An arginine, the last of three in a row, projects from a helix on our target and puts a positive charge beside a stretch of oily side chains. The target is EthD, an ethyl tert-butyl ether degradation protein from Spongiibacteraceae, and our partner for it is a helical minibinder of 82 residues. Every structure and every shift in binding I describe is computed, with no measurement to confirm it.

Here is the target: MIKVSLMYPYSPDGKFDHEYYKNRHLPLIQEKMGRSCLKYTIDRGVCGDAPNTNPLYIACCHIYSDSIESFYAGFGPRRREIIADVIHYTNISPQMQISDVV

And here is the starting binder: SEAKRLAREEIEIQKEKLEKYGVDLSEIFKKYPDSQIESALNEIEVDVRRKYEVLGKVTEEELEYMLDAVDELFEAFYIIHQ

A model of the two together, with the target as the first chain:
Amino acid sequence: MIKVSLMYPYSPDGKFDHEYYKNRHLPLIQEKMGRSCLKYTIDRGVCGDAPNTNPLYIACCHIYSDSIESFYAGFGPRRREIIADVIHYTNISPQMQISDVV
Amino acid sequence: SEAKRLAREEIEIQKEKLEKYGVDLSEIFKKYPDSQIESALNEIEVDVRRKYEVLGKVTEEELEYMLDAVDELFEAFYIIHQ
Repeated sequence: MIKVSLMYPYSPDGKFDHEYYKNRHLPLIQEKMGRSCLKYTIDRGVCGDAPNTNPLYIACCHIYSDSIESFYAGFGPRRREIIADVIHYTNISPQMQISDVV
Repeated sequence: SEAKRLAREEIEIQKEKLEKYGVDLSEIFKKYPDSQIESALNEIEVDVRRKYEVLGKVTEEELEYMLDAVDELFEAFYIIHQ
């Protein structure tokens, strides 16, 4: 099993609609990817490594798939529909990483 | 190879088209290492759509023109990485 992580860096000028991300964007991803999306999780950034500090990421999501091939088989054909929705919740560019779940 | 050389030329052509409309491809590609080309191309598409839907800076015809340029970039990078 792998996970695809999208992590939105915190910035003073960054805008992020957490309600839309949770209630519209991630459900859209799950709908479009179908069986290739086993599950997803969503994080709202709280702080860095110390209290009362800004988080490194204002928001993250993790999309779980059986394999990298399974992820792209689900995401690739629906990429344009999913990417078209990004402007509705953020002006922040995410950092992306694919990891093995060990 | 000849196909990869032509693909690199195609990338430059499409970059110029997008930069004419204020898409900063140099800044976007600086953020993403070569292993994250797809993420860079997706960010370009988001920027193009923002110019149309959020900023109102381009027409629907200009949007389609720029989205066609993004499609050519995806195709060209696919050829280069074969």

That arginine is the target's Arg80. Its neighbour Arg79 and the nonpolar Ile83, Ala84, Val86 and Ile87 form a helical surface, with Ser93 and Pro94 in a nearby loop and Met96 on a strand. The binder meets this site mainly with its third and fourth helices. A script chooses the swaps, always in the binder, and each variant is built on the running best and compared with it.

We begin with Arg49Asn/Phe74Arg, which, set against the starting design, is predicted to be a far stronger binder. In the third helix, Arg49 lay against the target's Ala84 and Ile87, with its positive charge close to Arg80. The neutral Asn49 touches just Ala84. In the fourth helix, Arg74 rests against the target's Arg79 as Phe74 did, although it brings like charges together.

Around Arg80, the binder trades a salt bridge from Glu45 for one from Glu64, and Leu67 settles in with a hydrogen bond from its backbone. Hydrogen bonds to the target's Arg79 and Thr90 disappear. Relief of repulsion near Arg80 is a plausible reason for the gain, but the swaps arrive together and neither can claim it alone. Both are carried forward.

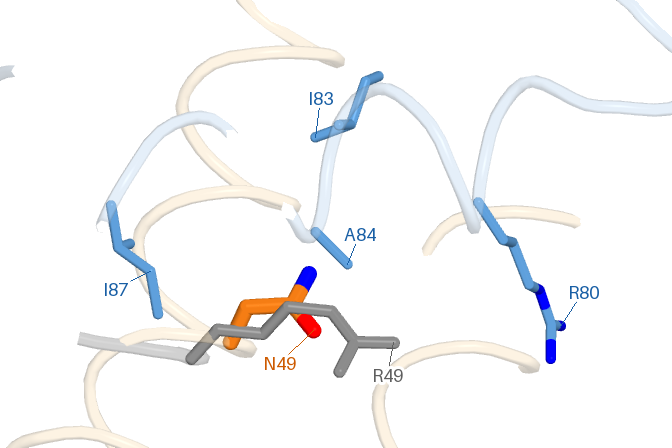
Arg49Asn is shown with Arg80, Ile83, Ala84 and Ile87, with the old side chain gray, the new one orange and the target's residues blue. These views use one predicted model apiece and draw its polar contacts as dashes; the description keeps to bonds found in a majority of the models.

When Glu53Phe is modeled, the complex is greatly destabilized. Glu53, in the third helix, lies against the target's Ile87, so you might expect an aromatic ring to be welcome. Yet the variant cannot be placed on the target with any certainty, which leaves no new contacts to interpret. Perhaps a rigid, oily ring is a poor fit here. We keep the glutamate.

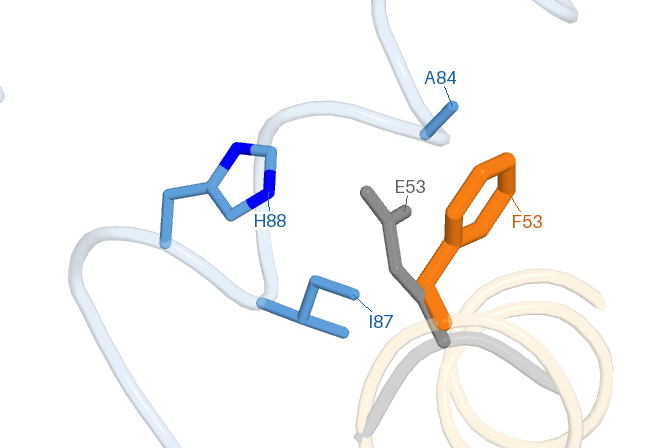
Glu53Phe, laid onto the earlier design's pose, is shown with the target's Ala84, Ile87 and His88.

Ala76Leu may render the binder more potent than the running best, by prediction. This position is in the fourth helix, and neither side chain makes lasting contact with the target. Elsewhere, the binder's Glu38 gains a salt bridge to the target's Arg79. A larger nonpolar side chain might steady the binder's own helices, though the contacts don't establish that. Leu76 joins the running best.

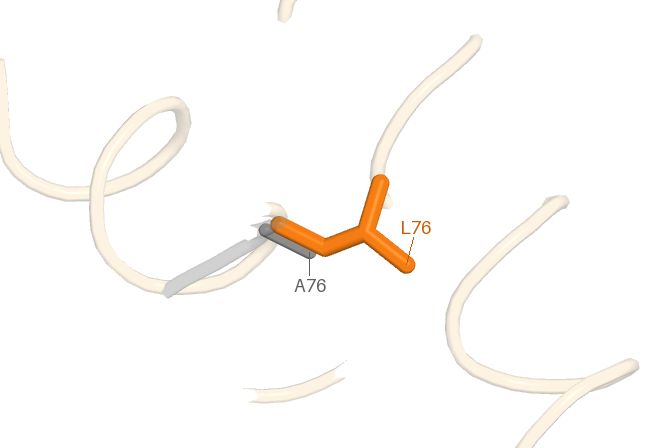
Ala76Leu is shown with no target residue close enough to draw.

If I had to sum up the prediction for Asn42Phe in a word, it'd be better. In the running best, Asn42 of the third helix touches only the target's Ile83. The phenylalanine keeps that contact and extends to Val86, Pro94 and Met96, so its ring spans helix, loop and strand. These are all nonpolar residues, and the likely explanation is that a hydrophobic ring covers them more effectively than a small polar amide can. The binder's Gln36 loses its hydrogen bond to the Met96 backbone, while Glu53 picks up contact with the target's His88. Phe42 is carried forward.

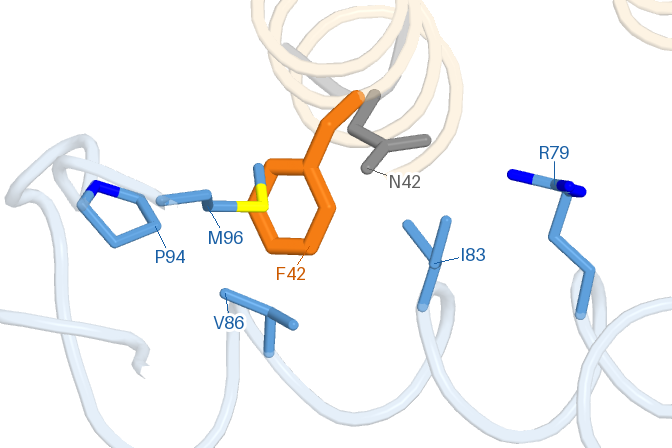
Asn42Phe is shown with the target's Arg79, Ile83, Val86, Pro94 and Met96.

For binding to the target, Ser39Thr is computed to be harmful. Ser39, early in the third helix, just grazes the target's Met96, and threonine grazes Pro94 as well. Farther along, the binder's Glu53 loses its close fit against His88. Threonine branches right beside the backbone, which helices tend to dislike, and it may nudge this one out of position. The serine stays.

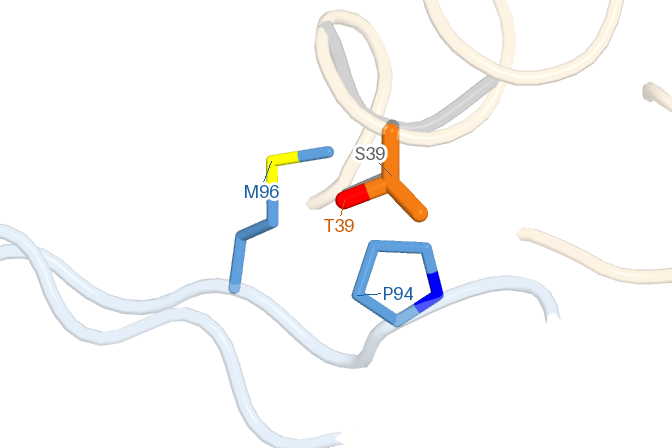
Ser39Thr is shown with the target's Pro94 and Met96.

The Val58Ile variant is expected to leave this binder about as able to bind as before. The position is in a loop, and neither residue engages the target, so an extra carbon presumably has little to act on. A salt bridge does appear between the binder's Glu45 and the target's Arg79, without any evident benefit. We stay with valine.

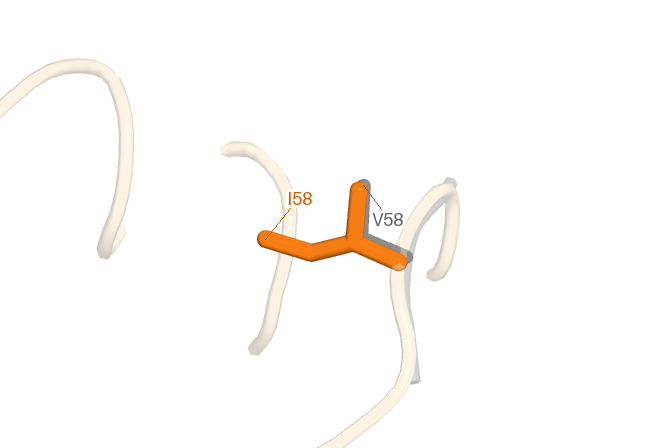
Val58Ile is shown with no target residue near enough to include.

The Glu53Met variant, set against the running best, is a weaker binder in the model. By now Glu53 lies against the target's Ile87 and His88 and makes a hydrogen bond to that histidine. Methionine keeps Ile87 and reaches Ala84, but lets go of His88. Taken with the phenylalanine result, this suggests that the position prefers a polar tip to a wholly nonpolar side chain, despite the isoleucine next to it. Glu53 remains.

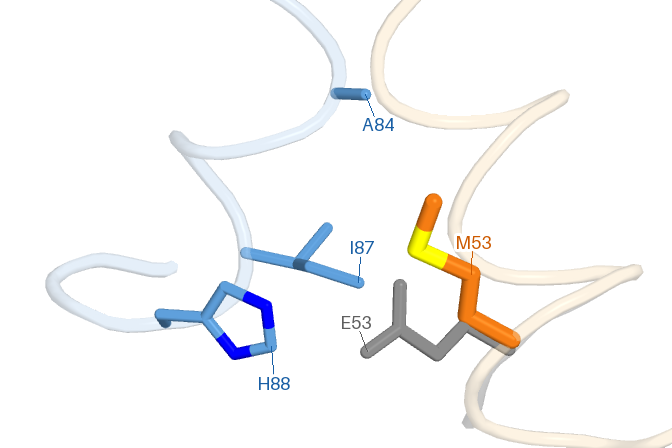
Glu53Met is shown with the target's Ala84, Ile87 and His88.

When Phe42Trp/Leu67Tyr is modeled, the complex is destabilized by a wide margin. Trp42 retains the nonpolar partners of the phenylalanine and also reaches the target's Leu6. In the fourth helix, Tyr67 still leans on the target's Arg80, but the hydrogen bond from its backbone is gone. The binder's Glu53 eases away from His88, and Glu45 pairs with Arg79. Bulkier rings may be prying the helices from their seats, though I can't tell you which swap is responsible. Neither is kept.

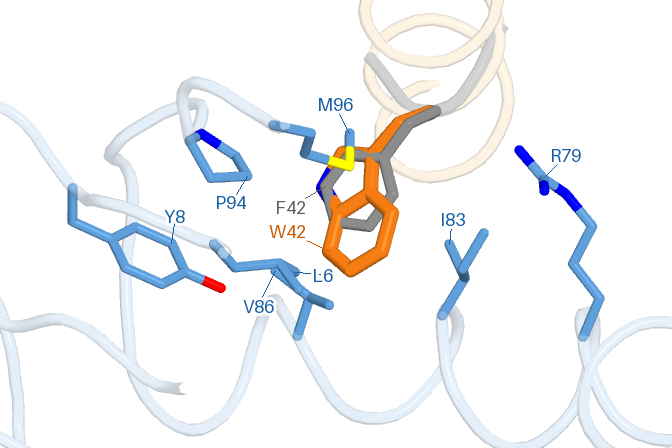
Phe42Trp is shown with the target's Leu6, Tyr8, Arg79, Ile83, Val86, Pro94 and Met96.

Tyr32Met may render the binder less potent, according to the calculation. Tyr32 sits in a loop and only brushes the target's Ser93, while methionine has no persistent contact at all. So faint a touch hardly explains the loss, and the ring may instead help to hold the binder's own loop in shape. We retain the tyrosine.

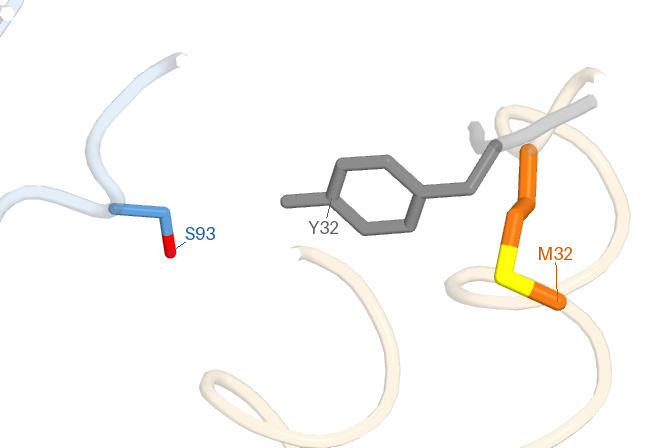
Tyr32Met is shown with the target's Ser93.

In a word, the forecast for Glu45Ser is neutral. Glu45, in the third helix, rests against the target's Ile83, which the shorter serine scarcely reaches. You might expect the loss of an acid near the target's arginines to matter, but this glutamate has no steady salt bridge in the running best, and it seems to contribute little. The running best is unchanged.

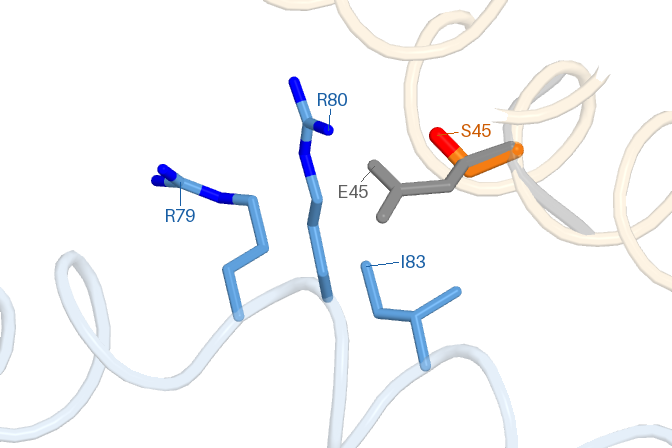
Glu45Ser is shown with the target's Arg79, Arg80 and Ile83.

For binding to the target, Thr59Ser/His81Asn is predicted to be inconsequential. Position 59 is in a loop and position 81 is at the end of the fourth helix. Neither holds on to the target before or after, and both remain polar, which fits the lack of effect. The pair is set aside.

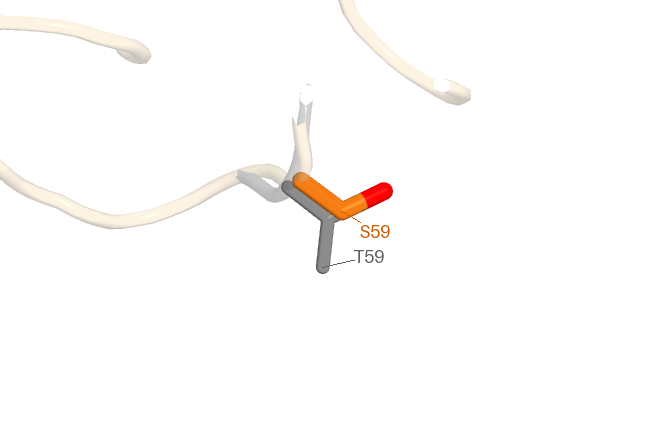
Thr59Ser is shown with no target residue within drawing range.

The Arg74Lys variant is thought, on the computed evidence, to be far less able to bind. Arg74, in the fourth helix, lies against the target's Arg79 despite their matching charges. Lysine keeps the nearby positive charge and loses the snug contact, and a new salt bridge from the binder's Glu45 to Arg79 does not make up for it.

Arginine ends in a flat group that can stack on another arginine, whereas lysine ends in a compact charged amine. The original phenylalanine also offered Arg79 a flat face. My inference is that lysine pays for the repulsion without the reward of close packing. Arg74 stays.

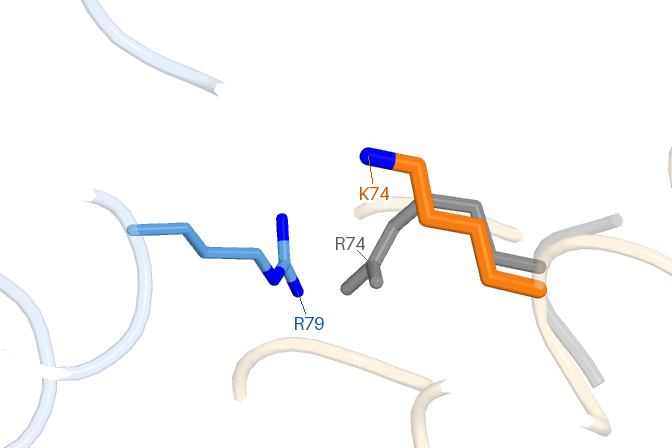
Arg74Lys is shown with the target's Arg79.

Against the running best, Asn49Leu/Val54Thr is predicted to be a much weaker binder. Both swaps are in the third helix. Leu49 adds the target's Ile83 to the Ala84 contact that asparagine had, and Thr54 skims Ile87 just as valine did. The losses show up in their neighbours: the binder's Arg50 leaves Ile87, and Glu53 gives up both its contact and its hydrogen bond with His88. Glu45 again pairs with the target's Arg79, to no avail. This end of the helix may have shifted, but we can't assign that to either swap, and both are dropped.

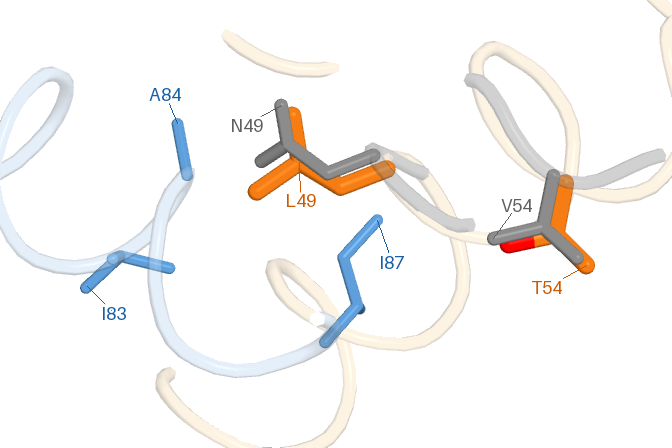
Asn49Leu/Val54Thr is shown with the target's Ile83, Ala84 and Ile87.

When Leu67Asp is modeled, the complex is strongly destabilized. An acid beside the target's Arg80 sounds attractive, but no salt bridge forms between them. Asp67 keeps the backbone hydrogen bond and the contact that leucine had, and the binder's Glu45 gains its pairing with Arg79, so the contacts don't account for the drop. Leucine's modest, nonpolar side chain may suit this partly covered spot, whereas aspartate is costly to shield from water and less comfortable in a helix. We keep Leu67.

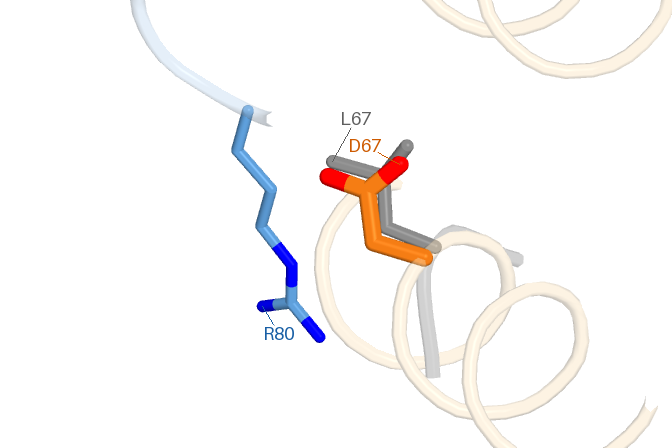
Leu67Asp is shown with the target's Arg80.

Glu43Asn may render the binder less potent, the model suggests. Glu43, in the third helix, makes a hydrogen bond to the target's Ser93. Asparagine preserves that bond and also presses against the serine, while the binder's Glu53 loses its packing with His88. Possibly the shorter side chain needs the helix to move in order to reach its partner, or glutamate's charge makes a better bond. Glu43 is retained.

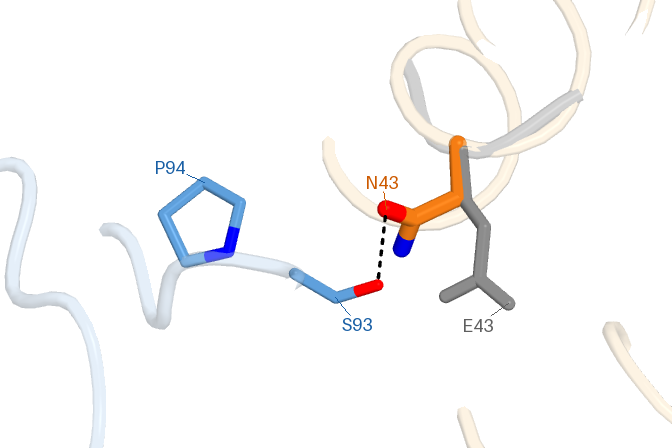
Glu43Asn is shown with the target's Ser93 and Pro94.

My one-word summary of the prediction for Ile13Phe/Arg50Lys would be neutral. Position 13, in the first helix, stays clear of the target with either residue. In the third helix, Arg50 lies along the target's Ile87, which lysine meets only lightly. That contact may be fairly forgiving, although the two swaps could be offsetting each other. Neither is adopted.

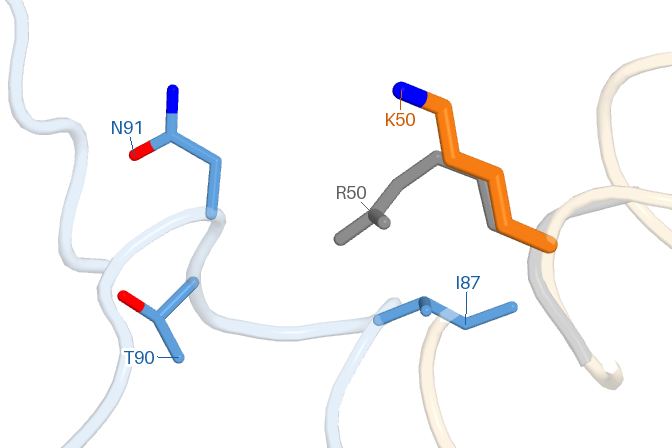
Arg50Lys is shown with the target's Ile87, Thr90 and Asn91.

For binding to the target, Glu38Pro/Val46Gly is computed to be very harmful. Glu38 has glancing contacts with the target's Tyr72, Arg79 and Met96, and Val46 sits against the target's Val86. After the swaps, the model finds no dependable arrangement for the complex. Proline and glycine can both unsettle a helix, and glycine also removes a nonpolar contact, so either could undermine the binder's third helix. Both are discarded.

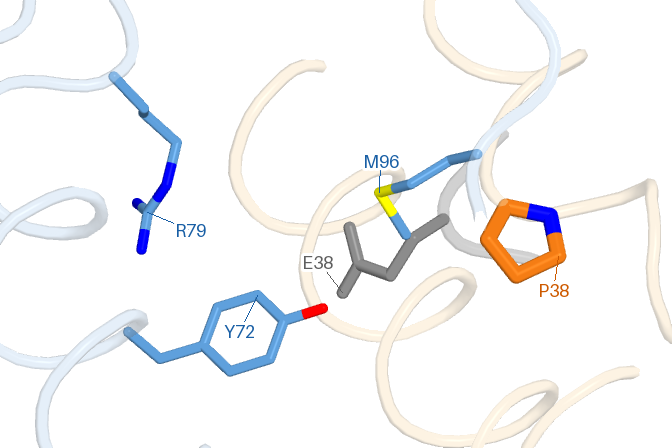
Glu38Pro is shown with the target's Tyr72, Arg79 and Met96.

The Glu53Arg variant is expected to leave the binder just about as able to bind. Arginine keeps the contact with the target's Ile87 but loses His88, hydrogen bond included, and it reverses the charge. So neither that bond nor a negative charge appears essential. Glutamate and arginine are both flexible with charged tips, while the two residues that fared worse are nonpolar, which points to a position that likes to stay friendly to water. We keep Glu53.

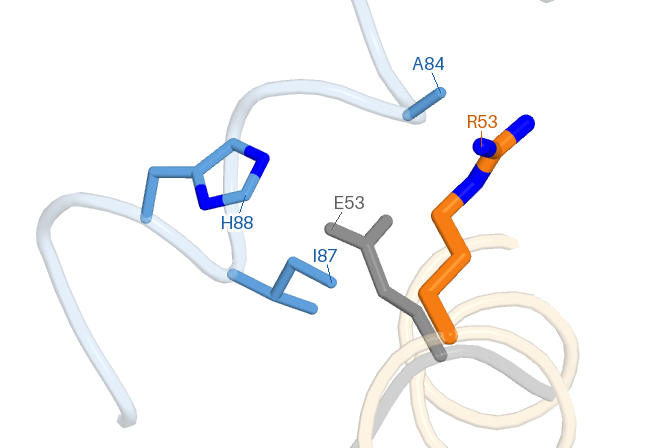
Glu53Arg is shown with the target's Ala84, Ile87 and His88.

That makes the overall best the design carrying Asn42Phe/Arg49Asn/Phe74Arg/Ala76Leu. It is predicted to bind far better than the start, and its interface is modeled with confidence.

Here is its sequence: SEAKRLAREEIEIQKEKLEKYGVDLSEIFKKYPDSQIESALFEIEVDVNRKYEVLGKVTEEELEYMLDAVDELRELFYIIHQ

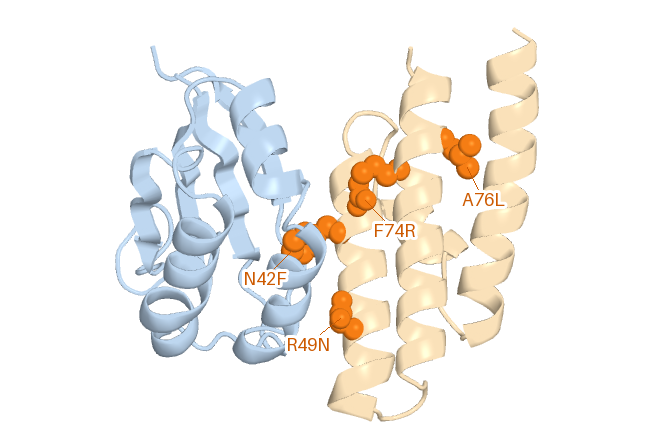
The whole final complex is shown with the target pale blue, the binder pale orange and the side chains that differ from the start as orange spheres.

So what does this target want from a binder? The predictions favor a third helix that covers its nonpolar surface, with phenylalanine at 42 across the target's Ile83, Val86, Pro94 and Met96, and valine at 46 against Val86. Around that centre they favor polar side chains: serine at 39, glutamate at 43 for the target's Ser93, and a long, charged residue at 53 beside Ile87. Asn49 belongs to the favored design too, though it is never tested alone.

On the fourth helix, they favor Leu67 against the target's Arg80, with the binder's Asp68 and Asp71 supplying salt bridges to that arginine, and arginine over lysine at 74 against the target's Arg79. Leu76 and Tyr32 are preferred despite little or no direct contact, while positions 45, 58, 59 and 81 look tolerant of the changes tried.

The predictions argue against nonpolar residues at 53, aspartate at 67, enlarging 42 and 67 together, and putting proline and glycine together into the third helix. They also warn against trusting an added contact for its own sake, since the salt bridge from the binder's Glu45 to the target's Arg79 turns up repeatedly in variants expected to bind no better, and often far worse.